The target is a methyltransferase domain from Actinomycetes, possibly one domain of a longer protein. Enzymes of this family move methyl groups onto other molecules. The binder is a minibinder of 69 residues.

Target sequence: MTGVDIDPELIDEARRVCPEATWVTADLVDLPQALGIESDAGEDGFELIVCAGNVMGFLARSTRKPVLENFRKVLAPGGRAVIGYGSGPGRDYAFAQFLEDAREVGLNVDSTFSSWDLRPFAEGSEFIVAVLSR

Starting binder sequence: SSDDKVLLVANFRENRAALIAFRKSGEEEESEDENVVFSIRPRDDDGREYYLDIDEDNDISTRRVEDEQ

Co-folded model of the target and the binder:
């Protein structure tokens, strides 16, 4: 398992808690380079990405599609990204825009839910868990 | 199964419970232990916590933490 976060102090904590995993301090706009992937991982890519902690909600607007494209680049063919984030003050990434951005960078939207326990997603939901695939 | 095929992207500052889940790659005592390799504990905006368990085949299962707080 590989873990990525931009905050080196949190990565240091993660290394202390789980030394058997690989921990990388990086900005998601640099994700392929940080993982040593030059353009596209191909069959050597990840089978699963889990993106939690409201990451998508905190991205700068200009980095939203680049980060989603980076997720696509590091996924193996048929790999999945499970992404959860909520709306609220300081997290103004509308869920419909997020899903459209994912499609525009070449990801499939396989499922959407309103919670980590997979409750139905509906207009007005304040949280999304999306299953995307390459 | 290869656990180097899983990428975790988490904002640990926003979800401190997810960091606790990393303590126990493959040894979580509160895990339901169906070939779980590791688990994380994300929260939704209602403050509810979940186990998000990843197994040997990189499949995900989730369940809500049952405490009432």
């Amino acid at each position: 398992m590989t873990g990525v976060d931009i905050d080196p102090e949190l990565i240091d904590e993660a290394r202390r808690v789980c030394p058997e995993a690989t921990w990388v301090t990086a900005d998601l706009v640099d994700l392929p380079q940080a993982l040593g992937i030059e353009s596209d991982a191909g069959e050597d890519g990840f089978e699963l990405i889990v993106c939690a902690g409201n990451v998508m909600g905190f991205l700068a607007r200009s980095t939203r599609k680049p980060v989603l494209e980076n997720f696509r680049k590091v996924l193996a063919p048929g790999g999945r990204a499970v992404i959860g984030y909520g709306s609220g003050p300081g997290r103004d990434y509308a869920f419909a825009q997020f899903l459209e951005d994912a499609r525009e960078v070449g990801l499939n939207v396989d499922s959407t839910f309103s919670s980590w326990d997979l409750r139905p997603f509906a207009e007005g939901s304040e949280f999304i868990v999306a299953v995307l695939s390459r | 199964s290869s656990d180097d095929k899983v990428l975790l992207v988490a904002n640990f500052r926003e979800n401190r419970a997810a960091l606790i889940a990393f303590r126990k790659s493959g040894e979580e005592e509160e895990s339901e232990d169906e070939n779980v390799v590791f688990s994380i504990r994300p929260r939704d905006d209602d403050g509810r916590e979940y186990y998000l368990d990843i197994d040997e085949d990189n499949d995900i299962s989730t369940r809500r933490v049952e405490d009432e707080q």

The binder's site on the target has a greasy core edged with charge. Two target strands, Thr2 to Asp5 and Leu48 to Ala52, form its middle. Around them sit large side chains such as Trp23, Phe71, Trp116 and Phe127, and charged ones such as Asp7, Arg80, Arg91, Asp117, Arg119 and Glu126. In the starting model, the binder's first strand (Val6 to Val9) lies between the two target strands and shares backbone hydrogen bonds with both. Its second and third strands reach towards Trp116.

The structures and the changes in binding described here were all computed; none was measured in a laboratory. Each step altered the running best, meaning the best-ranked design up to that point.

## Step 1: Pro42Val

In silico, the Pro42Val variant's affinity improved over the running best, which at this point was the starting design, and the variant took its place. Residue 42 sits in the binder's second strand, against the target's Trp116. Proline packed on that ring, and so did valine. The differences were in the neighbors: the binder's Ile40 now packed on Val50 of the target, and Arg43 made a backbone hydrogen bond to Trp116, while Leu7 lost its contact with Leu35. Valine generally suits a strand better than proline does, which may be why the edge of the binder settled more closely.

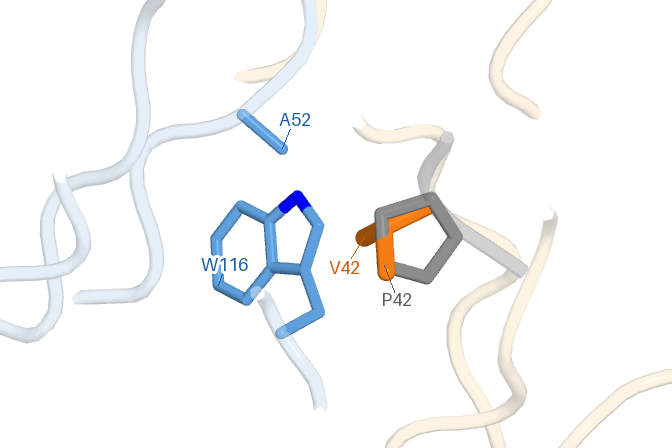
Close-up of Pro42Val near the target's Ala52 and Trp116, with the old side chain in gray, the new one in orange and the target in blue. In every panel, a dashed line is a polar contact in that particular model; the discussion ignores those that don't recur across predictions.

## Step 2: Arg16Val + Leu52Ile

The binder was altered by Arg16Val + Leu52Ile. Its predicted grip on the target was kept as it was, so the running best stayed in place. Arg16, in a loop, had only grazed the target's Leu10, and Val16 made no lasting contact at all. Leu52, in the third strand, packed on Trp116, and isoleucine did the same. The two side chains are alike in size and greasiness, which probably explains the easy exchange. Two nearby contacts disappeared, the backbone hydrogen bond from Arg43 to Trp116 and the packing of Asp45 on Phe127, with no clear cost.

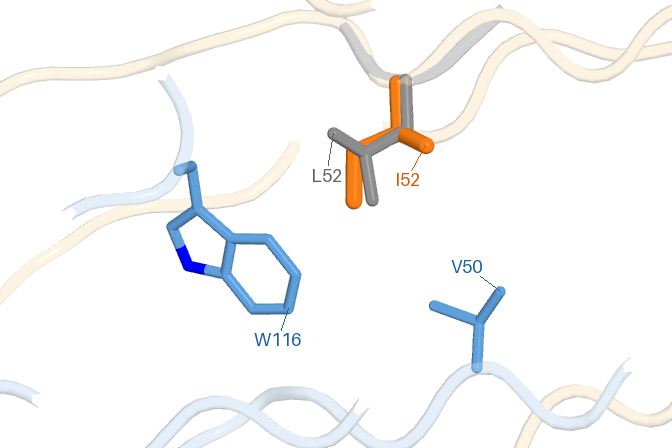
Close-up of Leu52Ile beside the target's Val50 and Trp116.

## Step 3: Arg23Ser + Leu52Glu + Thr62Ile

The Arg23Ser + Leu52Glu + Thr62Ile variant's predicted grip on the target was looser than before, and the variant was set aside. In the running best, Leu52 and Thr62 both packed on Trp116, from neighboring strands, while Arg23 had no lasting contact. In the variant, none of the three new side chains could be placed with confidence. Glutamate brings a charge to a spot where leucine had offered a greasy surface, a plausible source of trouble. Still, the replacements came together, so the loss can't be assigned to any one of them.

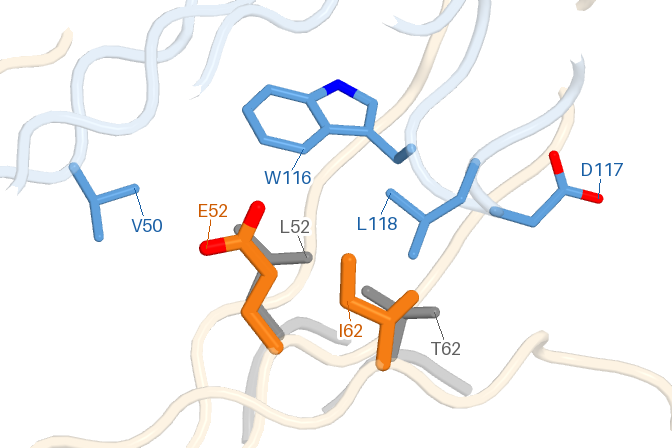
Close-up of Thr62Ile and Leu52Glu near the target's Val50, Trp116, Asp117 and Leu118.

## Step 4: Lys5Pro + Asp45Ser + Asp59Glu

The Lys5Pro + Asp45Ser + Asp59Glu form of the binder was predicted to grip the target just as tightly, and the running best did not change. All three positions kept their main contacts. Residue 5 still shared backbone hydrogen bonds with the target's Glu47 and Leu48 and packed on Glu47. Residue 45 still packed on Phe127. Residue 59 kept its salt bridge with Arg80, as might be expected when one acid replaces another. Close by, the binder's Asp4 gained contacts with Met1, while Asp3 lost a backbone hydrogen bond to the same residue.

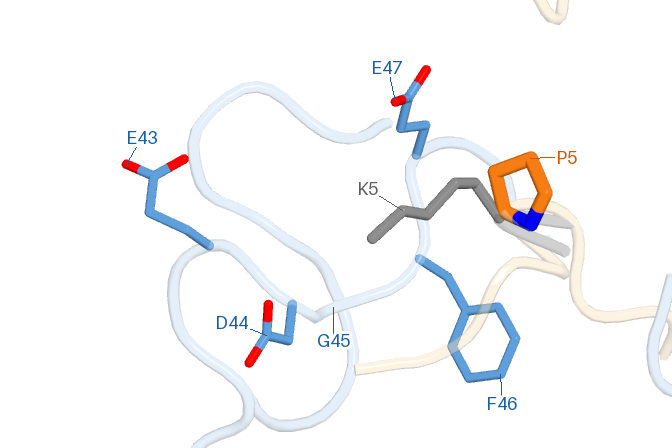
Close-up of Lys5Pro beside the target's Glu43, Asp44, Gly45, Phe46 and Glu47.

## Step 5: Leu52Asp

In silico, the Leu52Asp variant's affinity declined sharply relative to the running best, which was kept. This replacement was made alone, so the predicted loss belongs to it. Leu52 had packed on the target's Trp116 from the middle of the binder's third strand. With aspartate there, the model no longer gave that side chain a dependable position. Aspartate is smaller than leucine and carries a charge, so it is probably a poor substitute for a greasy side chain against a large aromatic ring.

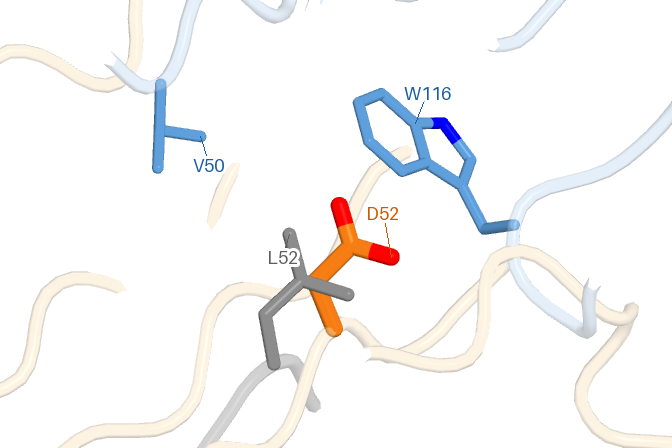
Close-up of Leu52Asp, laid onto the earlier design's pose, near the target's Val50 and Trp116.

## Step 6: Arg16Gln

The binder was altered by Arg16Gln. Its predicted grip on the target was kept as it was, and the running best stood. The arginine, out in a loop, had made only a glancing contact with Leu10. The glutamine made an equally light one, with Gly53 and Asn54. Elsewhere, the binder's Ala10 gained a backbone hydrogen bond with Val4 of the target. With so little contact on either side of the replacement, a flat result is unsurprising.

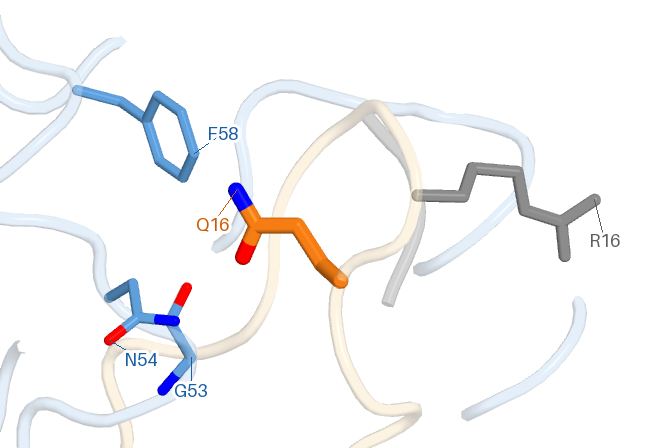
Close-up of Arg16Gln, with the old binder laid onto the new pose, near the target's Gly53, Asn54 and Phe58.

## Step 7: Arg16Asp + Ser39Arg

The Arg16Asp + Ser39Arg variant's predicted grip on the target was no tighter or looser than before, so the running best remained. Asp16 packed on Gly53, a little more contact than the arginine had managed. Residue 39, in the second strand, had no lasting contact as serine and none as arginine. Other changes went both ways. Asp45 gained a side-chain hydrogen bond to the backbone of the target's Ser87, and Leu8 and Phe22 picked up contacts with Met1 and Glu20. Ile40 lost Val50, and Arg43 lost its backbone hydrogen bond to Trp116. These may simply have balanced out.

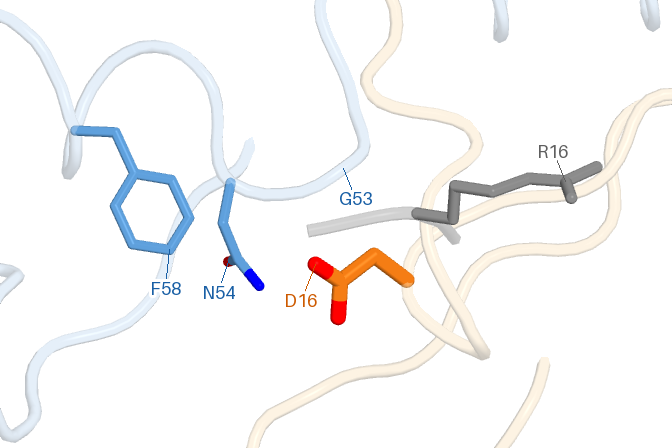
Close-up of Arg16Asp, with the old binder laid onto the new pose, near the target's Gly53, Asn54 and Phe58.

## Step 8: Arg16Asp + Phe38Ile

The Arg16Asp + Phe38Ile form of the binder was predicted to grip the target just as tightly, and the running best was retained. Here Asp16 had no lasting contact with the target. Phe38, in the second strand, had packed on Met1, and isoleucine packed there too. Both are greasy, so the smaller side chain could plausibly do the same job against methionine.

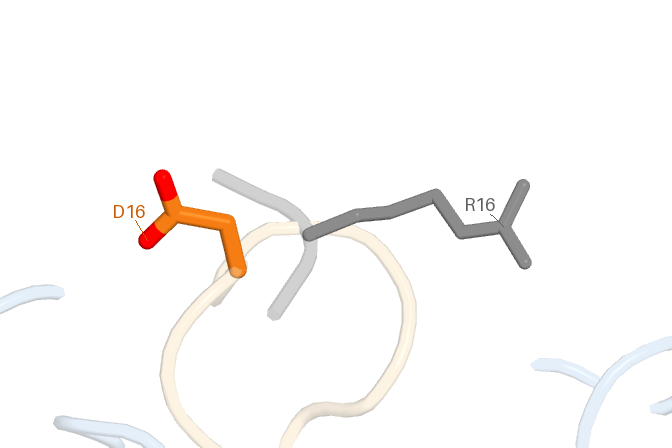
Close-up of Arg16Asp, with the old binder laid onto the new pose and no target residue close enough to be drawn.

## Step 9: Thr62Arg

In silico, the Thr62Arg variant's affinity declined relative to the running best, which was kept. Thr62 lies in the binder's fourth strand and had packed on the target's Trp116. The arginine could not be placed reliably, so that contact was lost from the model. Arginine is much longer than threonine and carries a charge, and it may not fit where a small side chain had sat against the ring. As a single replacement, it ties the predicted loss to this position.

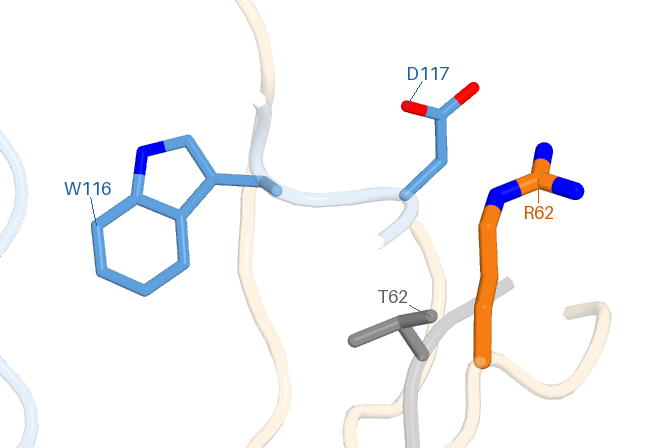
Close-up of Thr62Arg near the target's Trp116 and Asp117.

## Step 10: Phe12Met + Asp44Glu

The binder was altered by Phe12Met + Asp44Glu. Its predicted grip on the target was kept as it was, and the running best did not change. Phe12, in the loop after the first strand, had no lasting contact in this version of the model, and Met12 only brushed Asp5 and Phe58. Asp44 had packed on Phe127. The longer glutamate kept that contact, added Ser115 and Trp116, and made a side-chain hydrogen bond to Trp116's backbone. Against this, Arg43 lost its own backbone hydrogen bond to Trp116, and Asp45 came away from Phe127. Gains and losses may have canceled.

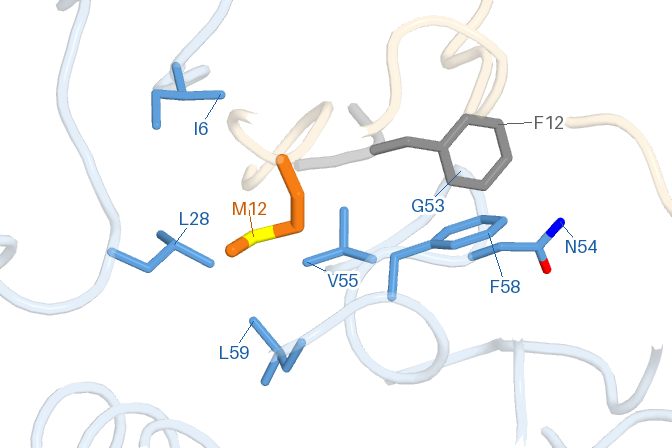
Close-up of Phe12Met near the target's Ile6, Leu28, Gly53, Asn54, Val55, Phe58 and Leu59.

## Step 11: Asp45Asn + Asn58Leu

The Asp45Asn + Asn58Leu variant's predicted grip on the target was tighter than before, and it became the running best. Asp45, in a loop, had packed on Phe127. Asn45 packed on Phe127 and Gly86, and its side chain made hydrogen bonds to Arg91 and to the backbones of Ser87 and Glu126. Asn58, in the fourth strand, had a hydrogen bond to Glu47; Leu58 packed on Glu47 instead and kept the backbone hydrogen bond to Arg80. The salt bridge from Asp59 to Arg80 was lost. Asparagine has no charge to clash with nearby Glu126, which may have helped, but the two replacements were not tested apart.

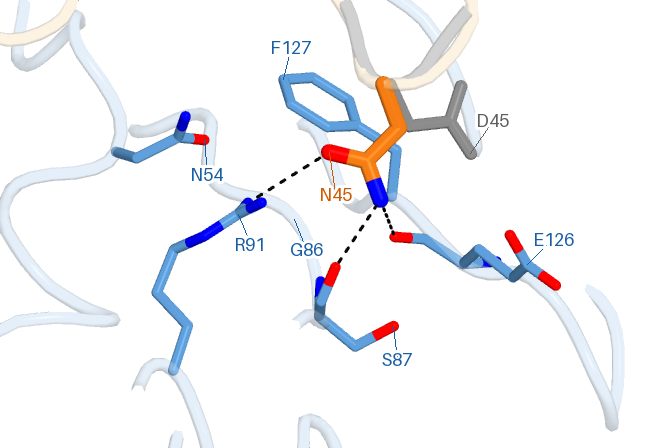
Close-up of Asp45Asn near the target's Asn54, Gly86, Ser87, Arg91, Glu126 and Phe127.

## Step 12: Val6Met + Leu8Gln + Asp44Leu

The Val6Met + Leu8Gln + Asp44Leu form of the binder was predicted to grip the target far less tightly, and the running best held. Val6 and Leu8 belong to the central first strand. Val6 packed on Met1 and Leu48, Leu8 packed on Val50, and both shared backbone hydrogen bonds with the target's Thr2. Asp44 formed a salt bridge with Arg119 and packed on Phe127. None of the three replacements had a trustworthy position in the variant. Glutamine is polar where leucine was greasy, and leucine can't form a salt bridge, so either could have hurt; their shares can't be separated.

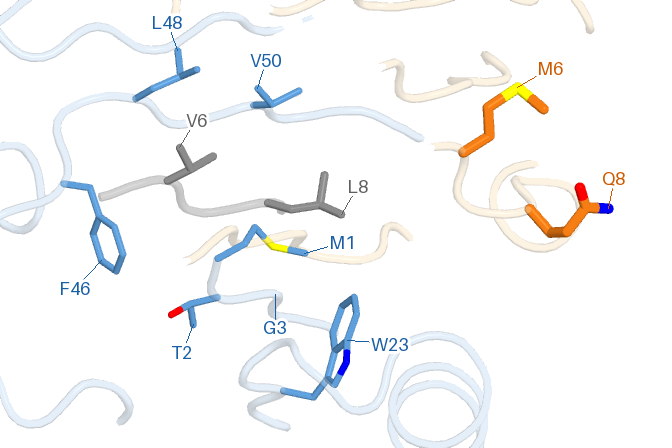
Close-up of Leu8Gln and Val6Met, laid onto the earlier design's pose, near the target's Met1, Thr2, Gly3, Trp23, Phe46, Leu48 and Val50.

## Step 13: Ala17Pro

In silico, the Ala17Pro variant's affinity was on par with the running best, which stayed in place. Residue 17, in a loop, had no lasting contact with the target as alanine or as proline. Nearby, the binder's Leu8 gained packing on Trp23, while Phe22 lost its contacts with Met1 and Cys18. Nothing in this mixed exchange pointed to a net gain or loss.

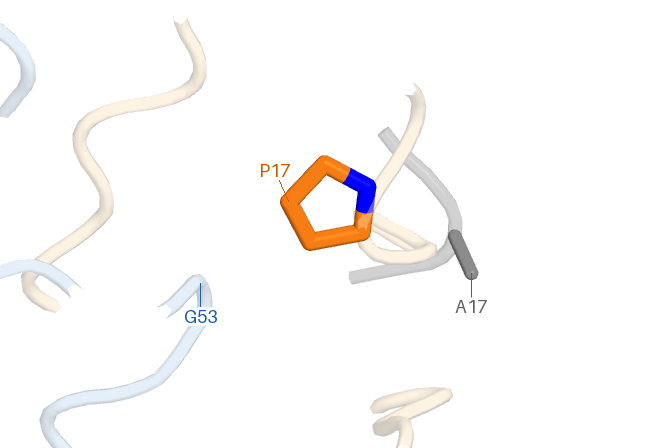
Close-up of Ala17Pro, with the old binder laid onto the new pose, near the target's Gly53.

## Step 14: Phe12Leu + Phe38Ile

The binder was altered by Phe12Leu + Phe38Ile. Its predicted grip on the target was thereby tightened, and it became the running best. In the design it replaced, Phe12 made a backbone hydrogen bond to Asp5 and packed on Asp5, Leu10 and Trp23. Leu12 kept all of these except Trp23. Ile38 packed on Met1, just as the phenylalanine had. The binder's Leu19 also lost its contact with Ala14. On paper, then, contacts were lost, and they don't explain the predicted gain. Nor can it be divided between the two positions.

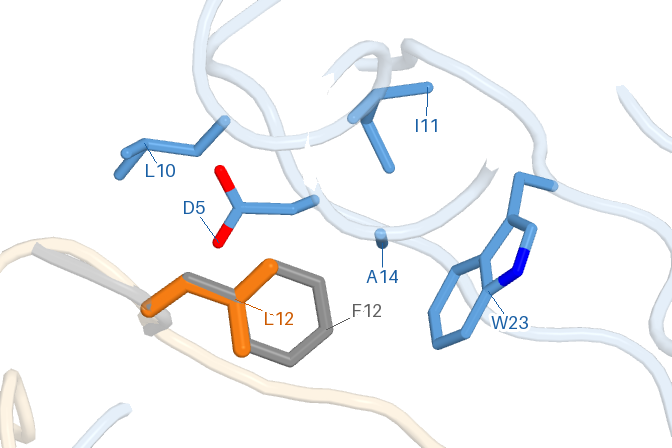
Close-up of Phe12Leu near the target's Asp5, Leu10, Ile11, Ala14 and Trp23.

## Step 15: Asn15Ile + Ala17Pro + Arg64Glu

The Asn15Ile + Ala17Pro + Arg64Glu variant's predicted grip on the target was tighter than before, and it became the running best. Asn15 had only skimmed Gly53; Ile15 packed on both Ala52 and Gly53. Pro17 now packed on Ala14 and Trp23. Glu64 came near Asp117, a pairing of like charges that is unlikely to help. Around them, Leu12 gained Ile11 and Trp23, and Asn11 made a side-chain hydrogen bond to Gly53's backbone, while Val9 lost Val55 and Ile40 lost Val50. The added greasy contact in the loop is the likelier source of the gain, though the three replacements were not separated.

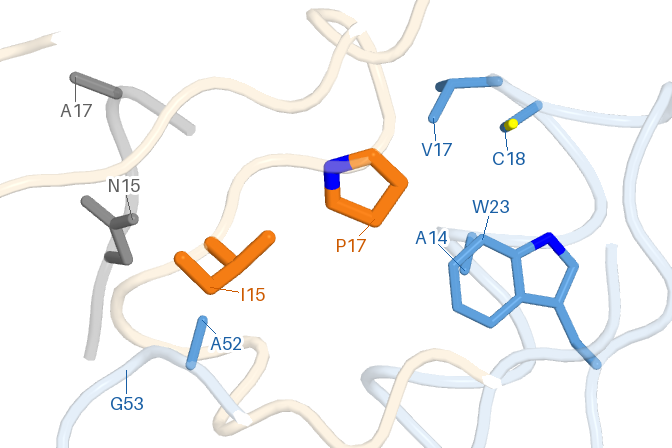
Close-up of Asn15Ile and Ala17Pro, with the old binder laid onto the new pose, near the target's Ala14, Val17, Cys18, Trp23, Ala52 and Gly53.

## Step 16: Phe22Gln + Arg23Tyr + Glu49Ala

The Phe22Gln + Arg23Tyr + Glu49Ala form of the binder was predicted to grip the target less tightly, and the running best was kept. Phe22, in a loop, had packed on Met1, Cys18, Glu20 and Ala21. Gln22 held on to Met1 and Glu20 only. Residues 23 and 49 had no lasting contact before or after, and Pro17 lost Trp23. Replacing a large greasy side chain with a polar one is the most likely cause, but the step did not isolate it.

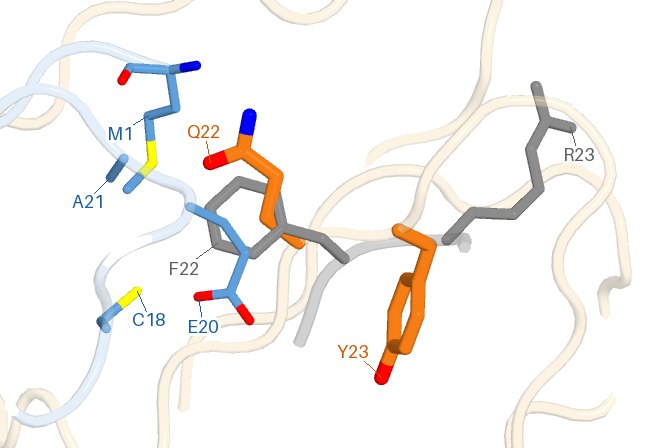
Close-up of Phe22Gln and Arg23Tyr near the target's Met1, Cys18, Glu20 and Ala21.

## Step 17: Leu12Phe

In silico, the Leu12Phe variant's affinity declined sharply relative to the running best, which was kept. Phe12 made every contact that Leu12 had, including the backbone hydrogen bond to Asp5, and added Ala14. The losses lay elsewhere: Pro17 came off Trp23, Asn45 lost its hydrogen bond to Arg91, and Leu58 lost Leu48. The bulkier ring may have crowded Pro17, but the contacts don't fully account for so large a predicted drop.

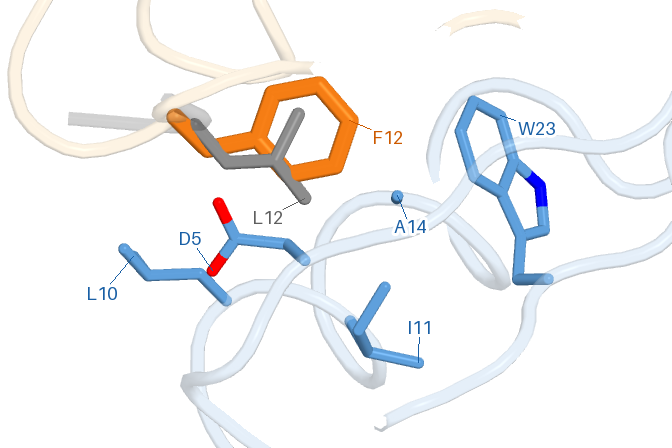
Close-up of Leu12Phe near the target's Asp5, Leu10, Ile11, Ala14 and Trp23.

## The final design

The design from step 15 finished as the overall best, predicted to bind far more strongly than the starting design. It carries Phe12Leu, Asn15Ile, Ala17Pro, Phe38Ile, Pro42Val, Asp45Asn, Asn58Leu and Arg64Glu.

Final binder sequence: SSDDKVLLVANLREIRPALIAFRKSGEEEESEDENVVISIRVRDNDGREYYLDIDEDLDISTREVEDEQ

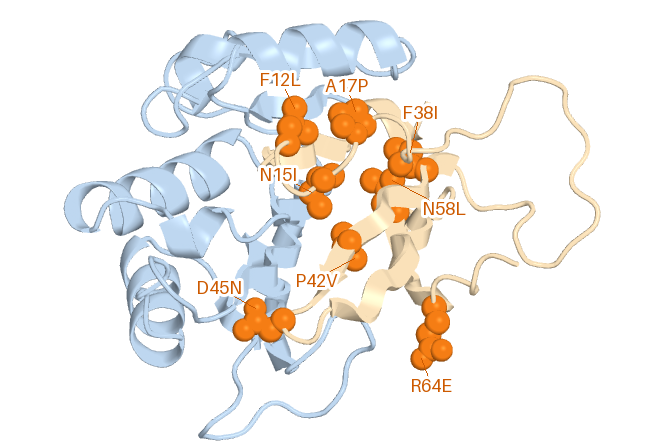
The whole final complex, with the target in pale blue, the binder in pale orange and the side chains that differ from the start as orange spheres.

## What this target wants from a binder

The predictions favor a greasy first strand, Val6 to Val9, that shares backbone hydrogen bonds with both target strands. The step that changed Val6 and Leu8 fared very badly, though Asp44 changed with them.

Against Trp116, they favor valine at 42 and leucine at 52. Isoleucine at 52 appeared tolerable, but aspartate was very costly. Threonine suits position 62, where arginine did harm.

In the loop facing Leu10 and Trp23, they favor leucine at 12 over phenylalanine, at least once Ile15 and Pro17 are present. Those two looked useful as part of a set; proline at 17 did nothing alone. Phenylalanine at 22 is probably worth keeping, and isoleucine serves at 38.

Near Arg91 and Glu126, a neutral, polar asparagine at 45 looks promising, as does leucine at 58, though they were only tested together. An acid at 44 can reach Arg119 and seems the safer choice there. Position 16 accepted valine, glutamine and aspartate without a clear change, so it offers freedom more than grip.

The main things to avoid are charge against Trp116 and extra bulk at position 12.